# Nanobody edits against a bacterial serine acetyltransferase

A glutamate on a loop of bacterial serine acetyltransferase offered its negative charge to the starting nanobody (VHH), which met it with arginines from CDR1 and CDR3. Around it lay a site made mostly of loops, mixing charged side chains with valines and threonines. All structures and binding effects here were computed, not measured, and may be mistaken.

Target sequence: MFSYPGFFAIAVYRFAHELFKNKVPLIPRIWTEFAHSKTGIDIHPGAEIGEHFFIDHGTGIVIGETTVIGKNVKLYQGVTLGALSVTKDLANEKRHPTIEDHVVIYANATILGGKTVIGENSLIGGNVWITESVAPNSMVFHKGLVTVKNKIPGNEPINFVI

Starting nanobody: QVQLQESGGGLVQAGSSLRLACAATGSISDILRMGWYRQAPGKQRGMVAIITGDGVTNYADSVKGRFTISRDNAKNTVYLQMNSLKPEDTATYYCHALTVPNIGGRTKRDDYWGQGTQVTVSS

Predicted complex (target, then binder):
Amino acid sequence: MFSYPGFFAIAVYRFAHELFKNKVPLIPRIWTEFAHSKTGIDIHPGAEIGEHFFIDHGTGIVIGETTVIGKNVKLYQGVTLGALSVTKDLANEKRHPTIEDHVVIYANATILGGKTVIGENSLIGGNVWITESVAPNSMVFHKGLVTVKNKIPGNEPINFVI
Amino acid sequence: QVQLQESGGGLVQAGSSLRLACAATGSISDILRMGWYRQAPGKQRGMVAIITGDGVTNYADSVKGRFTISRDNAKNTVYLQMNSLKPEDTATYYCHALTVPNIGGRTKRDDYWGQGTQVTVSS
């Protein structure tokens, strides 16, 4: 499925990225911030993104300045491609992850770090937190435990809220 | 720019061992992953073993338990120790490096390949 907000944010990014590569100041980020305000999709113009990049739903996506994305990559909503730590000393360094070709990243996954590489043809499951590289042809899943407890009436102090 | 120089190939008998080396020079601080790929005549080039800058290794199923990839940071060299060699391991072995340099505030992915070294395993 091809969503209009994803298409719009990518289109603005592609134009902004060309200006960014030519060292045009200010305008590339202003353009991508406009797209961010309209779509909820934040793609830094410095990111290097290959062909056939696809966003589904898209709201809450953040793609940092030194991110590198290969060909035929698909992201779902809420995905963060970010840095582990950002200091003044790291401003010009590769600090965001590298996503290789044919990777699919499901909703709300967080992938951090300039040395982090997501190997080609991998599937990154939803809600994962990744700070280390993933080998090619891998599947990464979040395995969470949900605990359900009864909220027992009468255990609260009488007149506590008052 | 990264330059890769392979060494250690040759002709050996089945059951023997070889150790390939790949020395990297140039902008080596930009290397995120190195590895070995191989190509037999008439076949597509395939991954044999890889190692990332943060130490994650991965191997093709056909070589697990027999091959070991390692890295010597002081020499900027990646090794492939190949034990229990089989005739099916006969191929040209290529060193590969993935780099993502950040030059002038721009980040770009580059892939570098060595010239290849021949490994031939006789039965």
């Amino acid at each position: 499925m091809f969503s209009y907000p994803g298409f719009f944010a990518i289109a603005v990014y592609r134009f902004a990225h060309e200006l960014f590569k030519n060292k045009v100041p200010l305008i590339p980020r202003i353009w991508t911030e406009f797209a961010h305000s309209k779509t909820g999709i934040d793609i830094h113009p410095g990111a290097e993104i290959g062909e056939h990049f696809f966003i589904d739903h898209g709201t809450g996506i953040v793609i940092g300045e030194t991110t590198v994305i290969g060909k035929n990559v698909k992201l779902y909503q809420g995905v963060t491609l970010g840095a582990l730590s950002v200091t003044k000393d790291l401003a010009n360094e590769k600090r965001h992850p590298t996503i290789e070709d044919h990777v699919v990243i499901y909703a709300n996954a967080t992938i951090l770090g300039g040395k982090t590489v997501i190997g080609e043809n991998s599937l990154i499951g939803g809600n994962v937190w990744i700070t280390e590289s993933v080998a090619p042809n891998s599947m990464v899943f979040h395995k969470g435990l949900v605990t359900v407890k009864n909220k027992i009436p009468g255990n609260e102090p009488i007149n506590f809220v008052i | 720019q990264v330059q890769l120089q392979e060494s250690g190939g040759g002709l050996v008998q089945a059951g023997s061992s070889l150790r390939l080396a790949c020395a990297a020079t140039g902008s080596i601080s930009d290397i995120l992953r190195m590895g070995w790929y191989r190509q037999a005549p008439g076949k597509q080039r395939g991954m044999v073993a890889i190692i990332t800058g943060d130490g994650v290794t991965n191997y093709a199923d056909s070589v697990k338990g027999r091959f070991t990839i390692s890295r010597d940071n002081a020499k900027n060299t990646v090794y492939l120790q190949m034990n229990s060699l089989k005739p099916e391991d006969t191929a040209t072995y290529y060193c590969h490096a993935l780099t993502v340099p950040n030059i002038g505030g721009r980040t770009k992915r580059d892939d570098y390949w060595g010239q290849g070294t021949q490994v031939t395993v006789s039965s």

Numbering runs sequentially along each chain and follows no antibody scheme. The glutamate was the target's E100, paired with nanobody R33 and R109. The nanobody's CDR2 lay along target S133, A135 and P136, while its CDR3 reached across target V68 and K94 toward K21. Each variant was made from the best design so far, called the parent, and compared with it.

## L32Y

L32Y ranked far lower than the starting design. The nanobody's L32, in CDR1, had rested against target V117, a pairing of nonpolar side chains. With tyrosine the complex could not be modelled reliably, so a poor fit of the larger, more polar ring is only a guess.

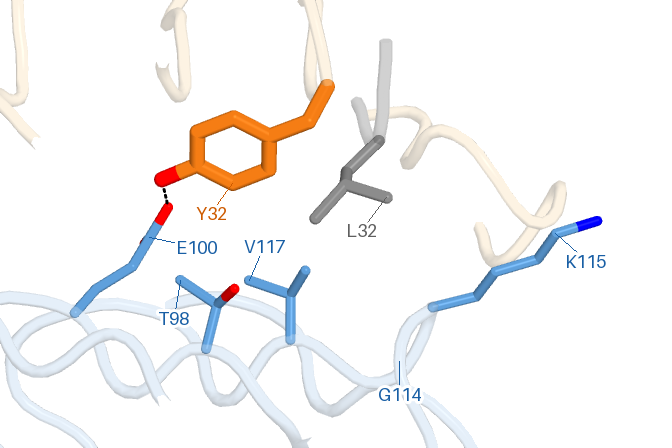
L32Y near target K115 and V117, with the old side chain gray, the new one orange and the target's residues blue. In every panel, a dashed line is a polar contact in that particular model; only those that persist from model to model count as bonds in the text.

## R109H

R109H was predicted to weaken binding greatly. In CDR3, the nanobody's arginine had formed salt bridges with target E100 and D101. Histidine is shorter and usually uncharged, so it probably could not replace them, although no dependable pose emerged to show this.

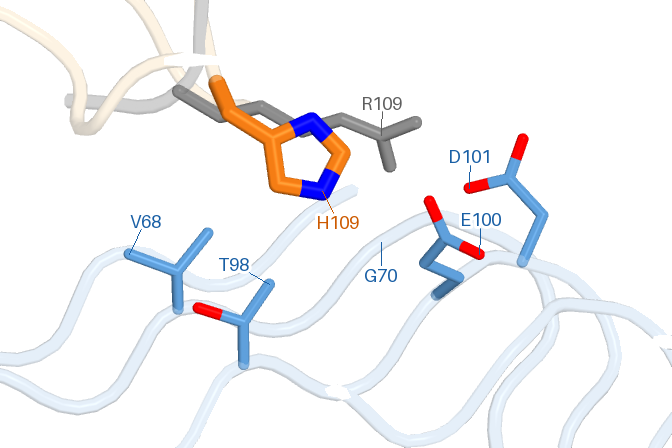
R109H beside target E100 and D101.

## N58S

N58S was predicted to be beneficial and became the parent. The asparagine in the nanobody's CDR2 had lain against target A135, whereas serine only grazed A135 and P136. A smaller polar group may be easier to accommodate beside these nonpolar residues, but the contacts gave no clear explanation.

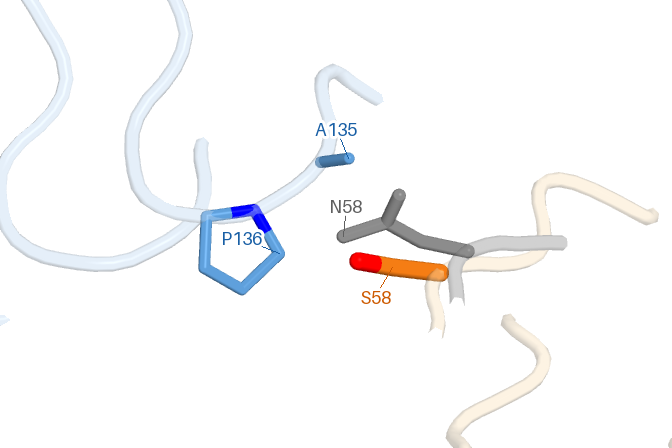
N58S next to target A135 and P136.

## T107L

T107L ranked higher and was carried forward. In the N58S parent, this CDR3 threonine packed steadily against target T66 alone. Leucine also reached target V68 and K94, while nanobody N102 lost its packing against target E93. A nonpolar side chain plausibly suited the valine and the hydrocarbon stem of the lysine better than a hydroxyl did.

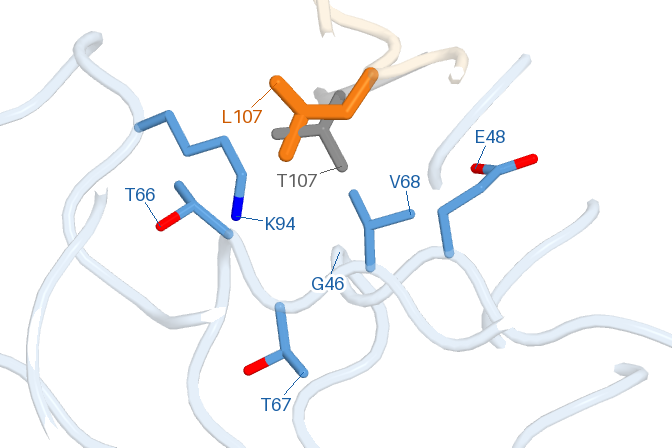
T107L among target T66, V68 and K94.

## L107V

The L107V variant was expected to be a much stronger binder, and it replaced the parent. Valine kept the contacts with target T66 and V68 but gave up K94. Nanobody N102 regained target E93, while nanobody I50 lost target A135 and nanobody R109 lost its salt bridge to target D101.

Valine has nearly the shape of the original threonine, with a methyl in place of the hydroxyl. The series suggests that nonpolar character helped here, and helped most in a compact side chain.

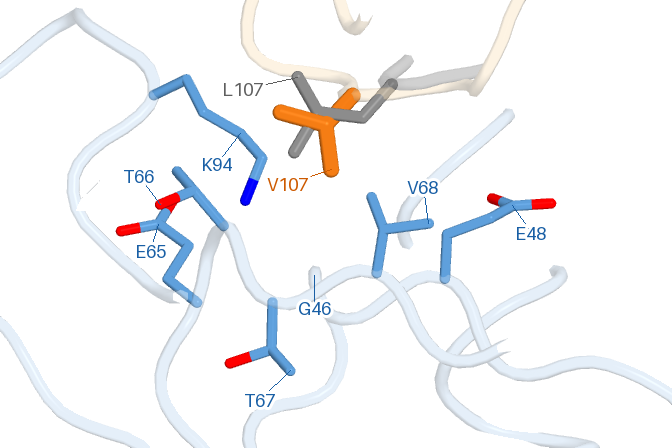
L107V with target T66, V68 and K94.

## L32Y/V100Y

Together, L32Y and V100Y were predicted to be strongly deleterious. Nanobody L32 had contacted target V117, and nanobody V100, in CDR3, had sat against target V68 and K94. No trustworthy pose was obtained with the tyrosines. Because L32Y had already ranked far lower alone, this variant said little about V100Y itself.

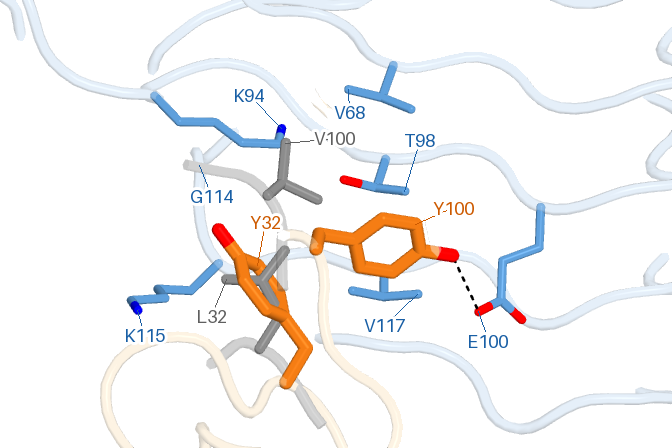
L32Y/V100Y near target V68, K94 and V117.

## G53A/N102F

G53A/N102F was predicted to strengthen binding, and both edits passed into the new parent. Nanobody position 53, in CDR2, had no lasting target contact as glycine or alanine. In CDR3, N102 had hydrogen-bonded to the backbone of target N92 and leaned on E93. Phenylalanine gave up that bond and spread over target T66, N92, E93 and K94.

A ring can cover the carbon-rich parts of polar residues, which may have outweighed the lost bond. Alanine might also have stiffened CDR2, and neither edit was tested alone.

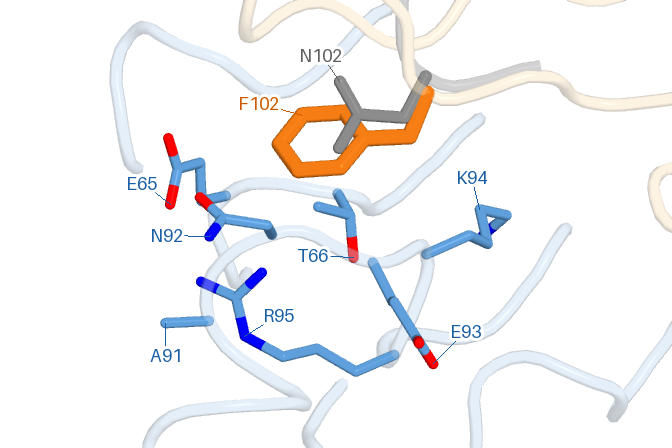
N102F against target T66, N92, E93 and K94.

## L32F

L32F ranked lower than the parent. Phenylalanine kept leucine's contact with target V117 and added K94, G114 and K115. Nanobody V107 also reached target K94, and nanobody R109 exchanged its salt bridge with target E100 for one with D101. The broader contact brought no predicted benefit, perhaps because the ring unsettled neighbouring interactions.

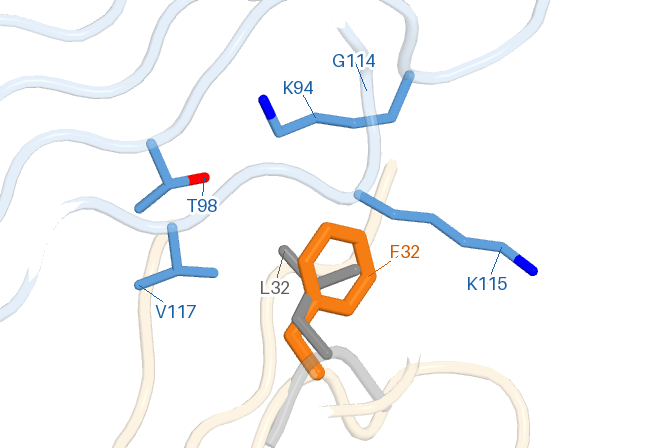
L32F beside target K94, G114, K115 and V117.

## V56T

V56T was expected to give a weaker binder. Both valine and threonine at this position in the nanobody's CDR2 lay against target S133, so the contacts did not account for the difference. The edit put a hydroxyl close to the backbone without yielding a new hydrogen bond to the target.

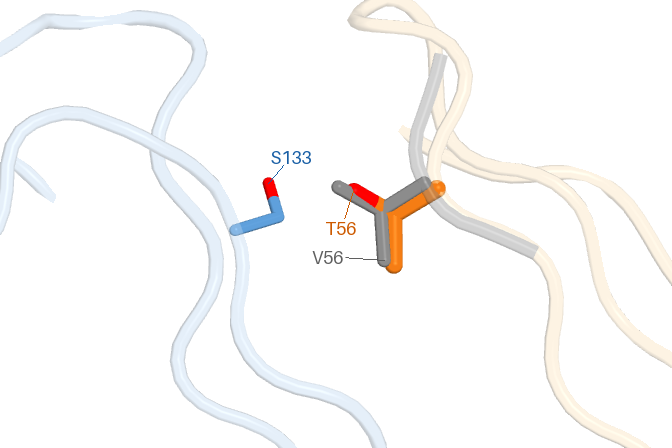
V56T next to target S133.

## T52I

Binding was predicted to weaken sharply with T52I. The nanobody's CDR2 threonine had packed against target S133, and isoleucine reached V117 as well. Nanobody L32 gained target T98 and K115, and nanobody V56 gained target A135. However, nanobody L98 left target V117, and nanobody R109 lost its salt bridge to target E100.

Nanobody R106 also moved away from the like-charged target K21, which was evidently not enough to compensate. The extra bulk may have disturbed how the loops sat on the site.

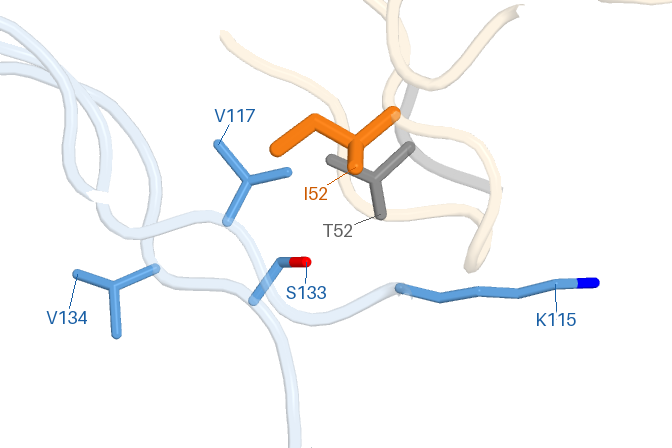
T52I near target V117 and S133.

## V56Q

V56Q was predicted to be neutral, and the parent kept valine. Glutamine lay against target S133 just as valine had. Since this polar residue was tolerated, a simple dislike of polarity at nanobody position 56 could not explain the threonine result.

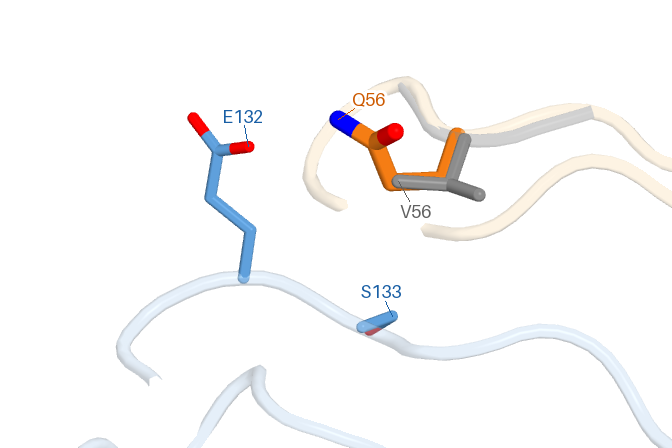
V56Q alongside target E132 and S133.

## D54Y/R106I

The D54Y/R106I variant ranked far below the parent. Nanobody D54, in CDR2, had hydrogen-bonded to both the backbone and the side chain of target S133. Tyrosine lost these bonds and lay against target K115 instead. Nanobody L32 also picked up K115, while nanobody V56 lost S133.

In CDR3, R106 had formed a salt bridge with target E48 while sitting close to the positive K21. Isoleucine packed against target F20 and K21, removing both the repulsion and the bridge. Each edit traded specific polar bonds for packing, so either or both could have caused the drop.

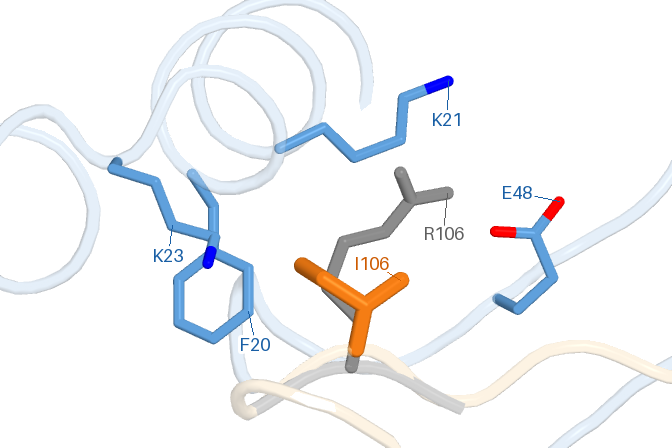
R106I near target F20, K21 and E48.

## R109F

R109F was predicted to be highly deleterious. The salt bridge to target E100 gave way to ring contacts with target V68, G70, T98, E100 and D101, and the nanobody shifted on the site. Its R33 gained target P136, its V107 gained E48, and its L98 moved from V117 to E100. Its V100 lost both V68 and K94. An uncharged ring seemed a poor partner for this acidic patch, and it may have displaced CDR3.

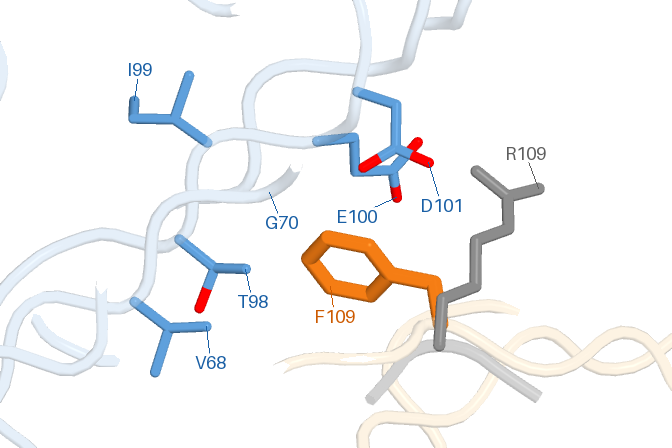
R109F near target V68, T98, E100 and D101, with the old binder laid onto the new pose.

## T52Q

T52Q ranked lower. Glutamine lay against target S133 as the nanobody's threonine had, leaving no contact change to explain the result. Since both glutamine and isoleucine are larger than threonine, size may have mattered whatever the polarity.

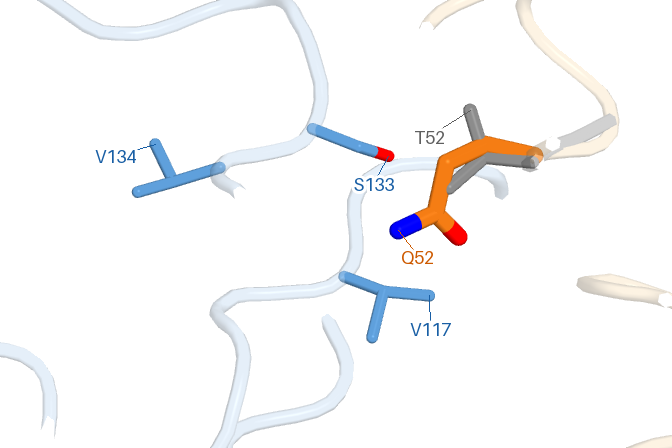
T52Q beside target S133 and V134.

## L32Y revisited

On the current parent, L32Y was again expected to be a far weaker binder. This time a pose was available, in which tyrosine kept leucine's contact with target V117 and added T98. Nanobody V107 gained target K94 and nanobody R109 gained a salt bridge to target D101, while nanobody D54 lost its packing against target S133. Taken with L32F, this suggests that a ring fitted poorly here and that a hydroxyl on it added to the cost.

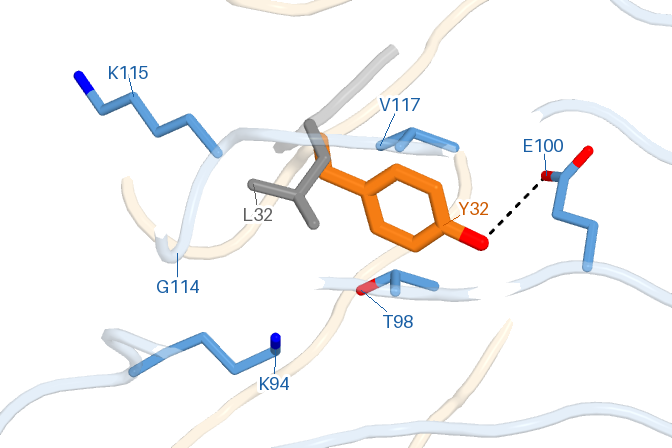
L32Y near target T98 and V117.

## F102Y

F102Y ranked about level with the parent, which retained phenylalanine. The nanobody's tyrosine still covered target T66, N92 and E93 but no longer K94. The added hydroxyl appeared to be tolerated among these polar residues without offering an advantage.

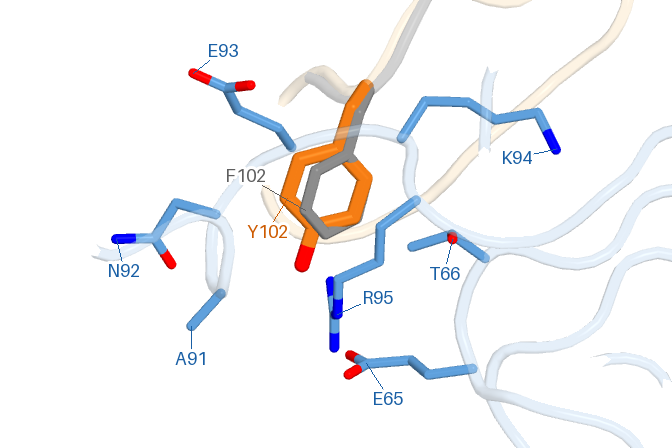
F102Y with target T66, N92, E93 and K94.

## T52L

A large loss of binding was predicted for T52L. Leucine only brushed target S133, against which threonine had packed. As with isoleucine, nanobody L98 lost target V117, nanobody R109 lost target E100, and nanobody R106 drew away from target K21. New contacts, from nanobody L32 to target K115 and from R109 to target D101, did not make up for it. Bulky nonpolar residues here seemed to disturb the interface well beyond CDR2.

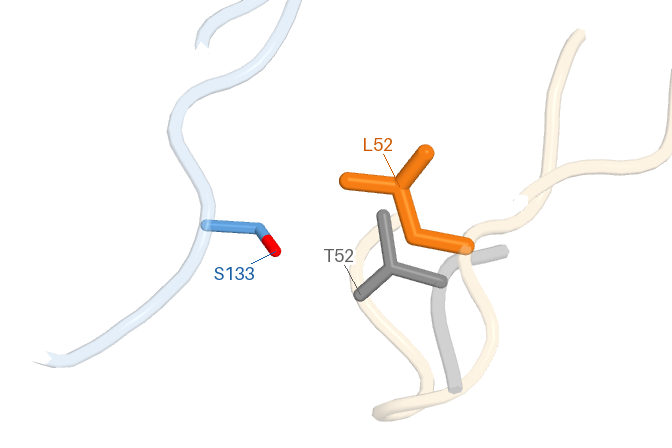
T52L next to target S133.

## R109S

R109S was predicted to weaken binding. Serine lost the salt bridge to target E100 and made only glancing contact with V68. Nanobody I50 gained target A135, and nanobody D54 lost its packing against target S133. All the replacements tried for R109 lacked its long, positive side chain. Serine may have cost less than histidine or phenylalanine because it brought no ring to accommodate.

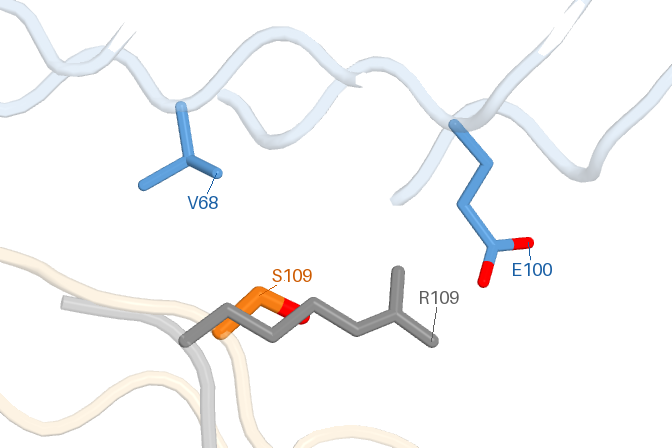
R109S near target V68 and E100.

## The final design

The best design overall carried G53A/N58S/N102F/T107V. It ranked far higher than the start, and its interface was predicted with confidence.

Final nanobody: QVQLQESGGGLVQAGSSLRLACAATGSISDILRMGWYRQAPGKQRGMVAIITADGVTSYADSVKGRFTISRDNAKNTVYLQMNSLKPEDTATYYCHALTVPFIGGRVKRDDYWGQGTQVTVSS

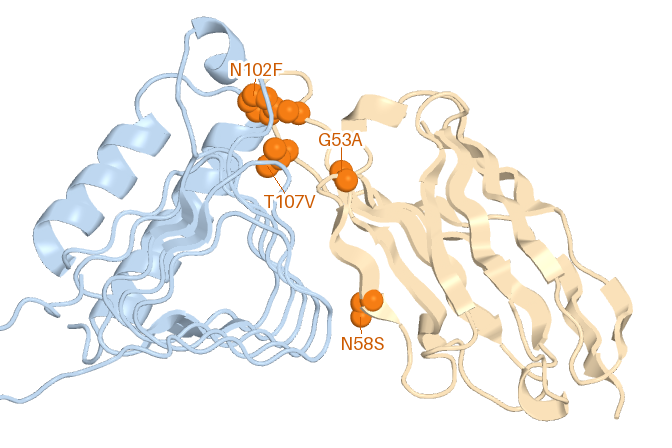
The whole final complex, with the target pale blue, the binder pale orange and the side chains that differ from the start as orange spheres.

## What the target wants

The predictions favored a long, positive side chain facing target E100, supplied by nanobody R109 alongside R33. They also favored moderately sized aliphatic residues on the target's valines: nanobody L32 and L98 on V117, and nanobody V100 and V107 on V68. Valine did best of the residues tried at 107. Phenylalanine and tyrosine did about equally well at nanobody position 102, over target T66, N92 and E93, though the gain over asparagine was seen only together with G53A.

Around target S133, the favored nanobody had a small threonine at 52, valine or glutamine at 56, and serine at nearby 58. Its D54 hydrogen bonds to target S133 and its R106 salt bridge to target E48 appeared worth keeping, although they were only edited together.

The predictions argued against rings at nanobody position 32, larger residues at 52, threonine at 56 and loss of the arginine at 109. Extra contacts were a poor guide by themselves, since several variants that touched more of the target ranked lower while disturbing interactions already in place.